# Tuning a minibinder against an iron transporter's ATP-binding protein

The surface this binder covers is a patchwork of loops, short stretches of helix and a little strand, rich in aromatic and aliphatic side chains with a few charges among them. It belongs to the ATP-binding protein of a chelated-iron transporter from Gammaproteobacteria.

Target sequence: MAKIILEATDITFGHKTPLCLPISLRLQQGEVVAILGTNGRGKTTLLHTLVGILPKLSGSINCVKNIGYVPQHNTMSFDYLVLDVVLMGLSQRVGLFYEPTPEDEAHALALLMELGISHLAHMVFNHLSGGQQQLILLARALMSEADFIVLDEPTSALDLANQQIVLNFIAKLAKEQNKTVLFTTHDPYHAQLVADQCLLLLPEQQWLYAPVYEALQENRLERLYGLPLRCKTLEDDKKVIFPLFSVQR

The starting design, a helical minibinder of 70 residues: MSEERKRLMEEYSEEFKEAVKRVKSPKLRRKFRFQFYYIMWEYENGFLTEEELEELMEELFEDIEEVVKQ

Here is the predicted structure of the unmutated complex.
């Protein structure tokens, strides 16, 4: 029997009124699940509700306690050193008043190296680009050694090279480390590349939870985004998804 | 987030900076800064209520005072 990491049953979420009909979903260990929706549809609100940052309006949620969370936006009001930001991830595993050891610092540096940013370790976090900050927050989430990693729009502010780094890392977390990943995205191609299952937040408070091959069909994507998309298979069996923009010349 | 949350965090930051200056050990100053940064991060990102923040900051300042007395 596969280990359940998150199980939500008939939940509703929103600030005062529900943003969706009651949603049920279940994440097992090692799964990658993408939440797809347009900006403003409530992806972040749902994510916060599932992990306990916001209260649910109704229904039940059962979730593991140790979660490696990467927000879409992060406010850091102080001039933190990058290394210290990464080390903050320890507190989920070992507690607030734990003193980081040299071994913990070496681990943090190794994570930064794996993400190609070890040279930033002694710089001030707030002085870095949004893309660099996002990679550092990913490293922080990994310091918790959580089995459940939650990412809010992890690729949306990144250039293409950094998008590839993050997507490869999400795939590696699941395949090589057997971690469970839940992430939000507006880009169905990113879900196609790394996800096993998708939750689609559709218009009129509707939703669909299904395997990637069922969820990412052209008709459903057109309904979700309000424009046609195409799903094409390349010669090497790689599937791509892209919007068909209409540009008048 | 809110102007009220930001203002409270800035007030604690000023108080913390003055308290930690009195700690002579560089190693202990780094320990206290790490704890302060984590508490602020938890509060700023919605993992702590204001009441929980107040309790944790009181504990931190008490720990700092105990070290300063030594």
């Amino acid at each position: 029997m596969a280990k359940i990491i998150l199980e939500a049953t008939d939940i509703t979420f929103g600030h005062k009124t529900p943003l969706c009909l009651p949603i049920s979903l279940r994440l097992q260990q090692g799964e990658v699940v993408a939440i797809l929706g347009t900006n403003g549809r409530g992806k972040t609100t749902l994510l916060h509700t599932l992990v306990g940052i916001l209260p649910k309006l109704s229904g039940s949620i059962n979730c593991v306690k140790n979660i490696g969370y990467v927000p879409q936006h992060n406010t850091m009001s102080f001039d933190y050193l990058v290394l210290d930001v990464v080390l903050m991830g320890l507190s989920q595993r070992v507690g607030l008043f734990y003193e980081p050891t040299p071994e913990d610092e070496a681990h943090a540096l190794a994570l930064l190296m794996e993400l190609g940013i070890s040279h930033l370790a002694h710089m001030v976090f707030n002085h870095l680009s949004g893309g660099q900050q996002q990679l550092i927050l990913l490293a922080r989430a990994l310091m918790s050694e959580a089995d459940f990693i939650v990412l809010d729009e992890p690729t949306s502010a990144l250039d293409l090279a950094n998008q590839q780094i993050v997507l490869n890392f999400i795939a590696k977390l699941a395949k090589e480390q057997n971690k469970t990943v839940l992430f939000t995205t507006h880009d169905p191609y990113h879900a196609q590349l790394v996800a096993d299952q998708c939750l689609l937040l559709l218009p009129e408070q509707q939703w669909l939870y299904a395997p990637v091959y069922e969820a990412l069909q052209e008709n459903r994507l057109e309904r979700l985004y309000g424009l046609p998309l195409r799903c094409k298979t390349l010669e090497d069996d790689k599937k791509v998804i892209f919007p068909l923009f209409s540009v008048q010349r | 987030m809110s102007e009220e949350r930001k203002r409270l965090m800035e007030e604690y930051s000023e108080e913390f900076k003055e308290a930690v200056k009195r700690v002579k050990s560089p190693k202990l100053r780094r320990k206290f800064r790490f704890q302060f940064y984590y508490i602020m991060w938890e509060y700023e990102n919605g993992f702590l209520t204001e009441e929980e923040l107040e309790e944790l900051m009181e504990e931190l300042f008490e720990d700092i005072e105990e070290v300063v007395k030594q």

Every structure and outcome here was computed, and none was measured in a lab. Each mutant was built on and compared with the parent sequence, meaning the best design up to that point. The first parent had no reliable placement on the target.

## 1. M9->R

M9->R lowered the binder's predicted affinity. It put a charge in place of a hydrophobic side chain in helix 1. Neither version docked convincingly, so contacts could not explain the drop, and the parent sequence stayed.

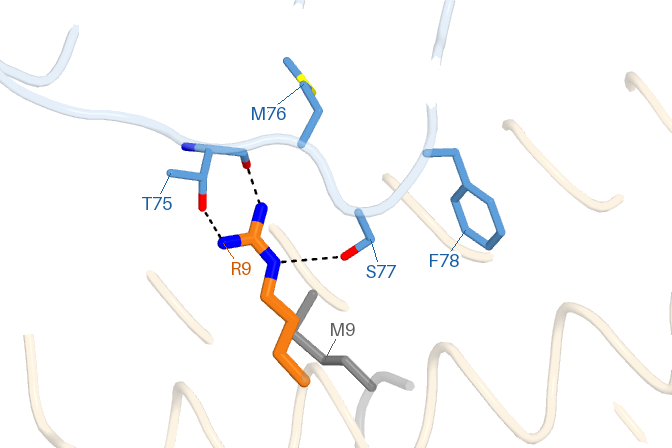
M9->R near target T75, M76, S77 and F78, with the old side chain gray, the new one orange and target residues blue. These views use one predicted model apiece and draw its polar contacts as dashes; the text follows the consensus of the predictions, so the two can differ.

## 2. K17->E + Y38->T

As far as predicted binding went, K17->E + Y38->T was beneficial. The binder now had a credible pose, with T38 in helix 2 against the target's L96, while E17 in helix 1 found no consistent partner. The smaller side chain at 38 may have let the helix settle, but neither mutation was tested alone. Both were carried forward.

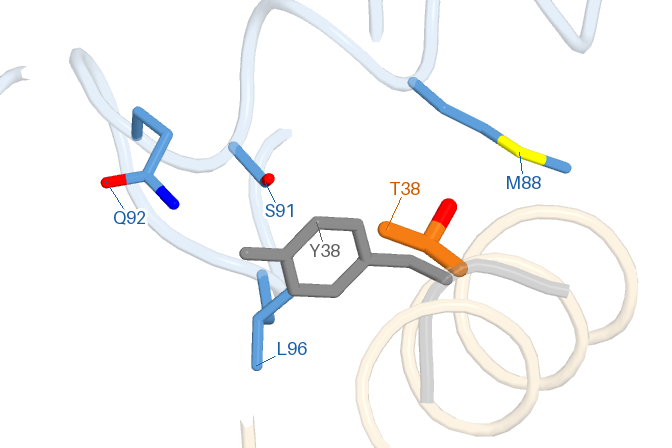
Y38->T with target M88, S91, Q92 and L96.

## 3. W41->F

With W41->F installed, the design was predicted to be a superior binder. The tryptophan in helix 2 had rested against target M76, M88 and R140. Phenylalanine kept those neighbors and added target Y80, including a backbone hydrogen bond. Binder E44 also reached target M76 and S77, though binder I39 left target L96. The smaller ring probably fitted this hydrophobic site more closely, and it was kept.

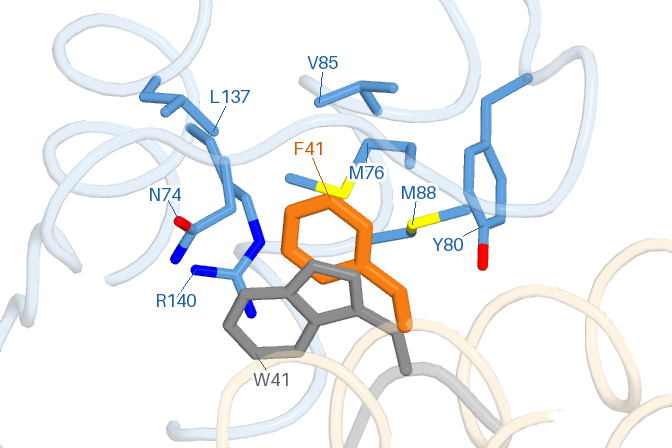
W41->F among target N74, M76, Y80, V85, M88, L137 and R140.

## 4. K31->R

The change was K31->R, and the modelled hold on the target was looser. Lysine in helix 2 had lain against the target's E99; arginine did the same and added a salt bridge. That apparent gain left the result unexplained. The parent sequence kept its lysine.

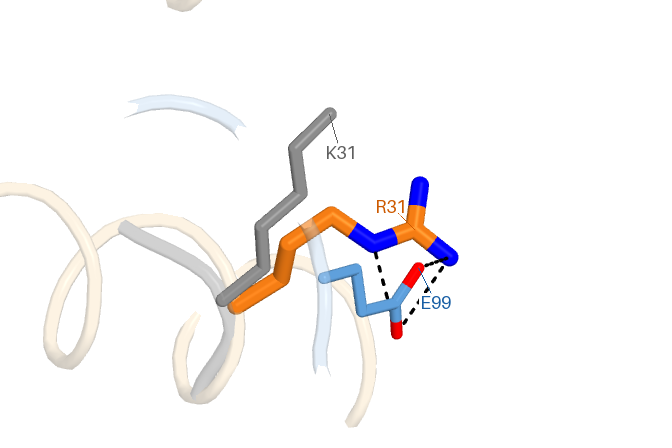
K31->R beside target E99.

## 5. Y37->S + E59->Q

The Y37->S + E59->Q mutant's predicted engagement faded. In helix 2, serine retained the tyrosine's contact with target Y80 but not F78, while position 59 in helix 3 stayed against target F97. Binder F41 lost its backbone hydrogen bond, and binder E44 left target M76 and S77. Helix 2 may have shifted, though either mutation could have been responsible. Neither was kept.

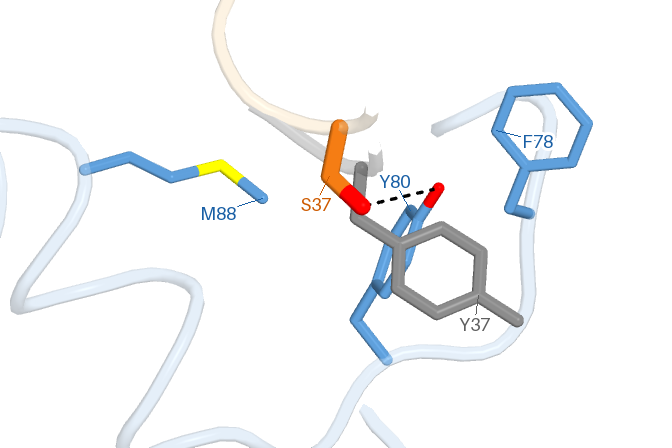
Y37->S with target F78, Y80 and M88.

## 6. K31->Y + F34->Y

K31->Y + F34->Y sent predicted affinity down sharply, and the binder no longer docked reliably. In the parent's helix 2, K31 had met target E99, and F34 had nestled among target D84, L87, M88 and P100. An added hydroxyl might have crowded that largely hydrophobic site, but the loss of the lysine could also have mattered. The pair was dropped.

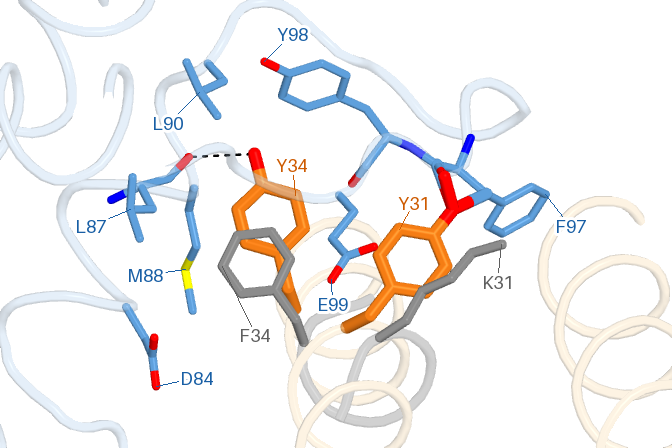
K31->Y + F34->Y with target D84, L87, M88, L90, F97, Y98 and E99.

## 7. F36->L

For computed binding, F36->L was detrimental. The helix 2 phenylalanine had leaned on target F78, whereas leucine made no lasting contact. Binder Y37 picked up target M88, but binder T38 lost it, and binder F41 parted from target Y80. These wider shifts may have counted as much as the missing ring. F36 stayed.

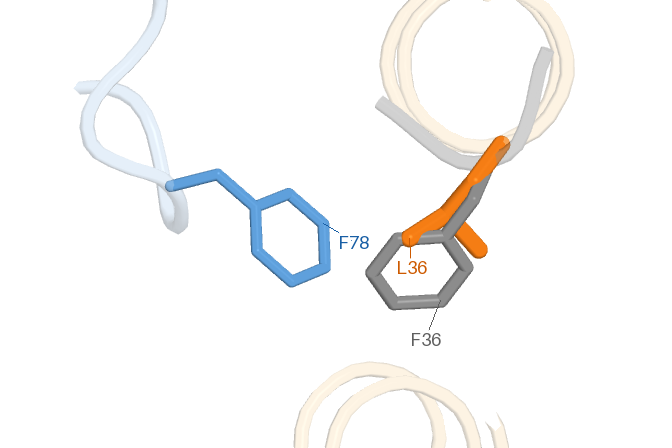
F36->L beside target F78.

## 8. F47->Y

Carrying F47->Y, the design was expected to be an inferior binder. In the loop after helix 2, phenylalanine had covered target I53 and Y69; tyrosine only grazed Y69. Binder F41 also lost target Y80, and binder E42 lost its salt bridge to target R140. The hydroxyl seemed a poor match for this nonpolar patch, and the mutation was discarded.

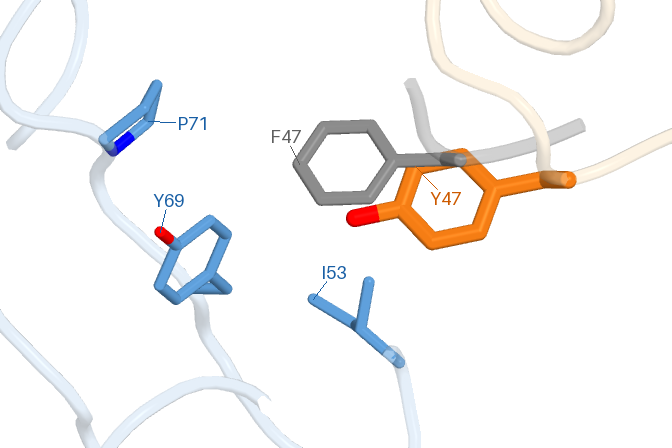
F47->Y with target I53, Y69 and P71.

## 9. N45->L

N45->L tightened the binder's modelled grip. Both side chains, late in helix 2, sat against the target's P71, but leucine plausibly made a better partner for proline's hydrocarbon ring than a polar amide did. Binder F36 lost touch with target F78, so that contact was evidently not essential. This mutant became the parent sequence.

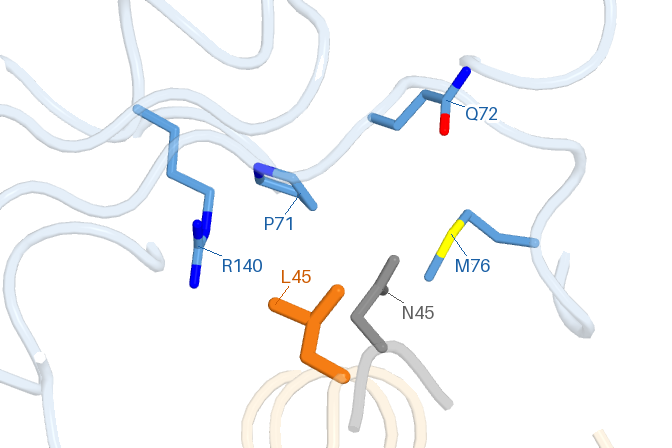
N45->L with target P71, Q72, M76 and R140.

## 10. F34->L + Q35->A

Predicted engagement weakened in the F34->L + Q35->A mutant. In helix 2, L34 still met target D84, L87 and P100 but missed M88. A35 stayed against target F97 without glutamine's hydrogen bond to its backbone. Elsewhere, a new salt bridge from binder K27 to target E99 came with losses at target V85 and a reshuffling around L96 and F97. Both smaller side chains gave something up, and neither was retained.

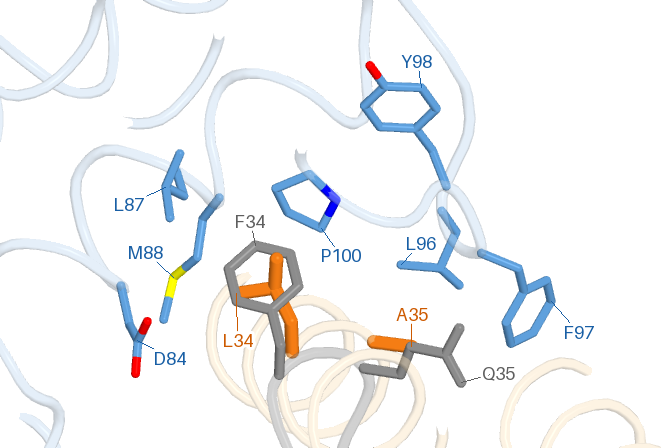
F34->L + Q35->A with target D84, L87, M88, L96, F97, Y98 and P100.

## 11. Y37->N + F47->L

Through Y37->N + F47->L, the binder's predicted affinity rose. N37 kept target Y80 and gave up F78, while L47 preserved the contacts with target I53 and Y69. Binder F36 regained target F78, binder T38 met target L96, and binder F41 reached target L137. Trimming these rings may have let helix 2 sit closer, although the credit could not be divided. Both entered the parent sequence.

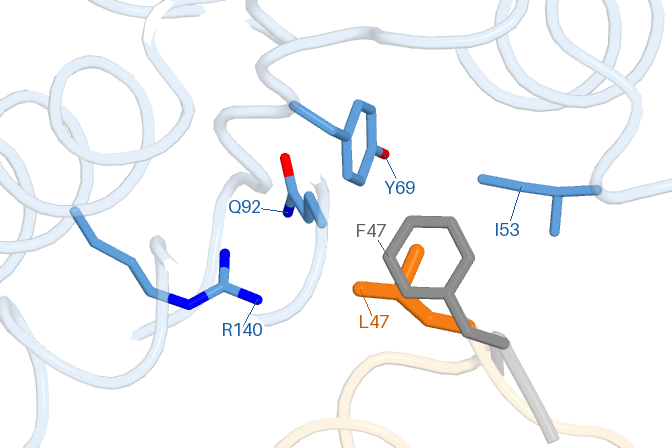
F47->L with target I53, Y69, Q92 and R140.

## 12. L45->G + L60->R

In the predictions, L45->G + L60->R was severely detrimental. Leucine 45 had covered target P71 and M76, which glycine hardly brushed. R60 in helix 3 still met target F97, but binder E59 lost that contact and binder F34 lost target D84. Glycine removes hydrophobic surface and tends to destabilize helices, while arginine brought a charge to a nonpolar spot. Either could have hurt, and both were dropped.

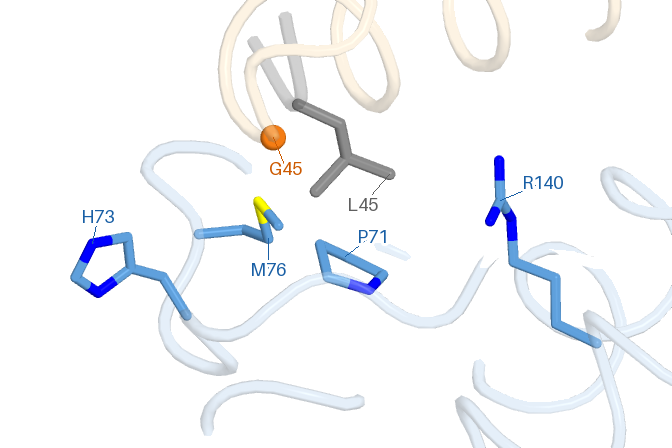
L45->G with target P71, H73, M76 and R140.

## 13. N37->V + E42->F

With N37->V + E42->F in place, the design was modelled as a far inferior binder. V37 added target M88 to its contact with Y80. Glutamate 42 had formed a hydrogen bond to target S91 and a salt bridge to R140; phenylalanine made neither, simply lying against target Q92 and L96. Binder T38 also lost target L96. Removing the polar anchor was the likelier cause, though it was not isolated. The parent sequence stood.

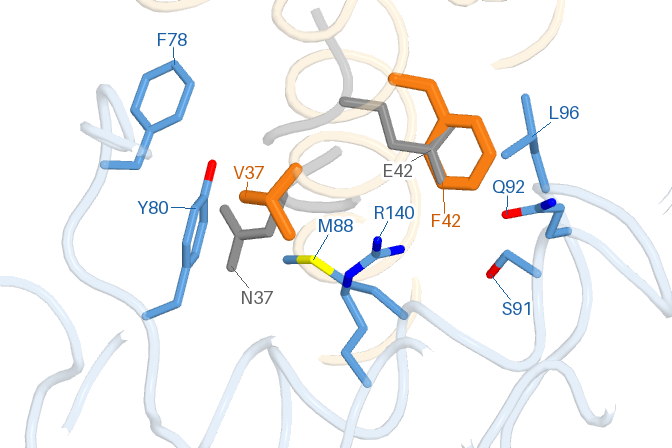
N37->V + E42->F with target F78, Y80, M88, S91, Q92, L96 and R140.

## 14. Q35->D

Q35->D left the predicted hold neither tighter nor looser. Aspartate stayed against target F97 but lost the hydrogen bond to its backbone, while binder K31 gained one, perhaps compensating. This tolerance hinted that F34->L had been the costlier half of mutant 10. Q35 remained.

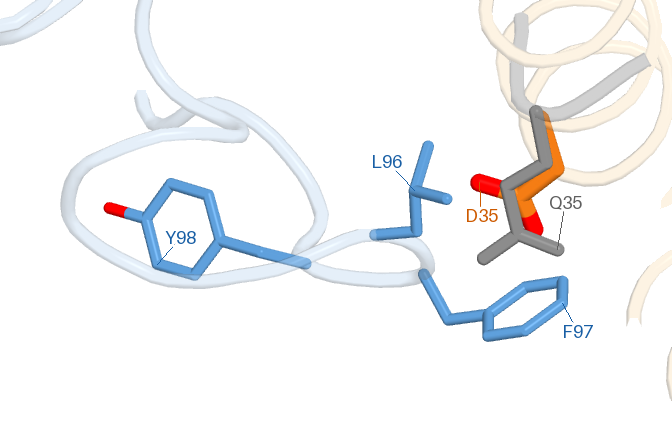
Q35->D with target L96, F97 and Y98.

## 15. F41->V + L47->K

The F41->V + L47->K mutant's computed engagement fell away steeply. Valine kept target Y80 and M88 but lost M76, V85, L137, R140 and the backbone hydrogen bond. Lysine abandoned target I53 and Y69 for a hydrogen bond to Q92. Binder E42 lost its bonds to target S91 and R140 too. The pair appeared to strip hydrophobic cover from both sites and was discarded.

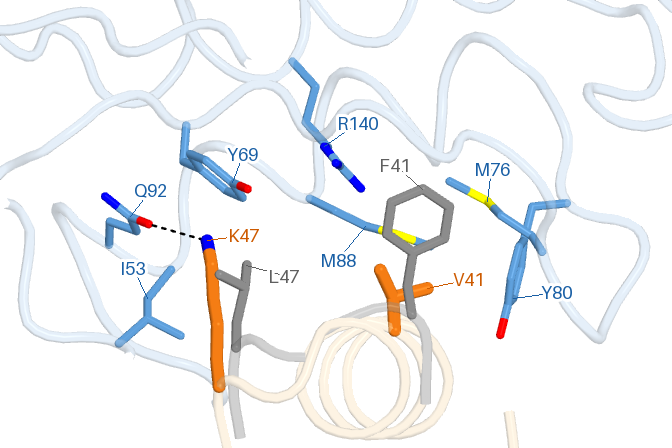
F41->V + L47->K with target I53, Y69, M76, Y80, M88, Q92 and R140.

## 16. L60->V

After L60->V, predicted affinity held about steady. Valine met target F97 as leucine had, although binder Q35 lost its hydrogen bond to that residue's backbone. A smaller hydrophobic side chain apparently sufficed here, but the parent sequence kept L60.

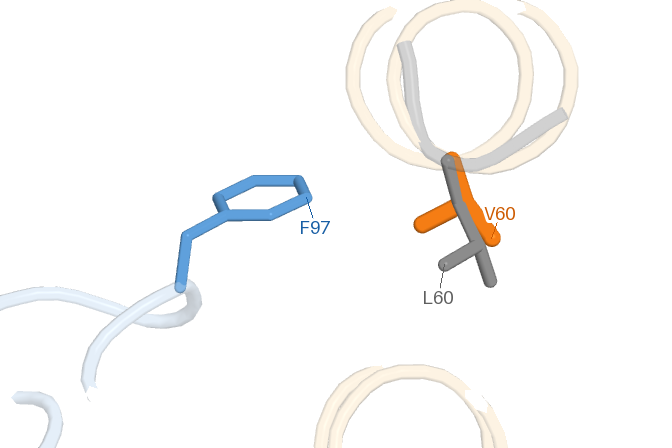
L60->V beside target F97.

## 17. F41->S + D63->E

As far as modelled binding went, F41->S + D63->E was highly detrimental. Serine touched target Y80 and hydrogen-bonded to R140, but left M76, V85, M88 and L137. Position 63 in helix 3 only skimmed target F97 before and after. The emptied hydrophobic site was the probable cause, echoing mutant 15, and neither mutation was kept.

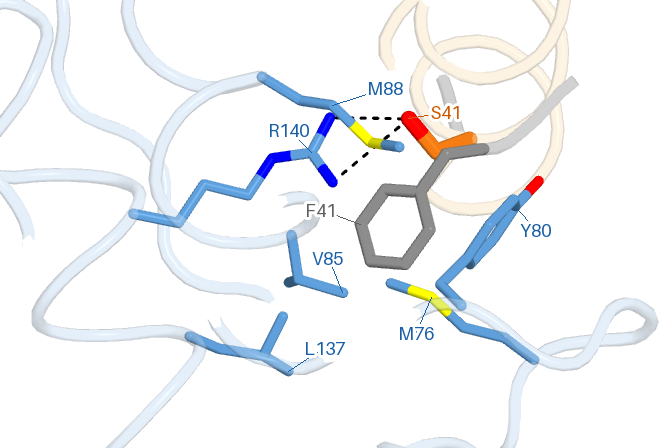
F41->S among target M76, Y80, V85, M88, L137 and R140.

## What this target wants

The best design overall was mutant 11, carrying K17->E + Y37->N + Y38->T + W41->F + N45->L + F47->L. Its predicted interface was confident and far better than the start's.

Final sequence: MSEERKRLMEEYSEEFEEAVKRVKSPKLRRKFRFQFNTIMFEYELGLLTEEELEELMEELFEDIEEVVKQ

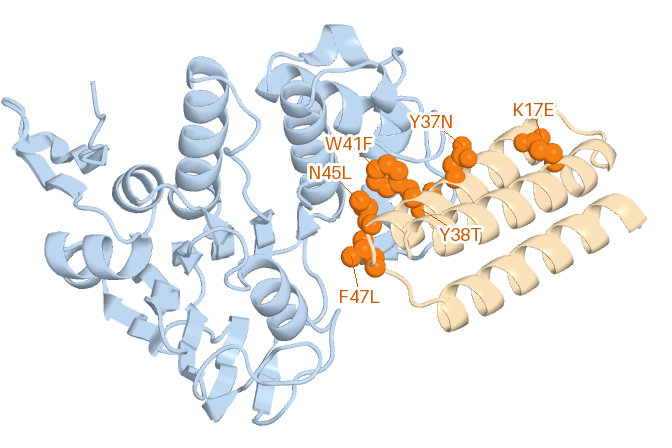
The whole final complex, with the target pale blue, the binder pale orange and side chains that differ from the start as orange spheres.

The predictions favored an interface carried by the binder's helix 2. At its center, position 41 suited phenylalanine, lying among target M76, Y80, V85, M88, L137 and R140; tryptophan did worse, as did mutants with small residues there. Binder F34 occupied the site by target L87, M88 and P100, and F36 outperformed leucine near target F78. Leucines at binder positions 45 and 47 covered target P71 and M76, and I53 and Y69, respectively. Compact T38 and N37 each arrived in a favorable pair.

Polar anchoring came from binder E42, facing target S91 and R140, and binder E44, hydrogen-bonded to target S77. Around target F97, binder positions 35 and 60 tolerated modest changes.

The predictions argued against tyrosine at binder position 47 and arginine at 31. Less certainly, because these came in pairs, they disfavored replacing F34 or E42, shrinking F41, and putting glycine at 45 or lysine at 47. A new salt bridge or hydrogen bond was no guarantee of better predicted binding, especially when hydrophobic contact was lost along the way.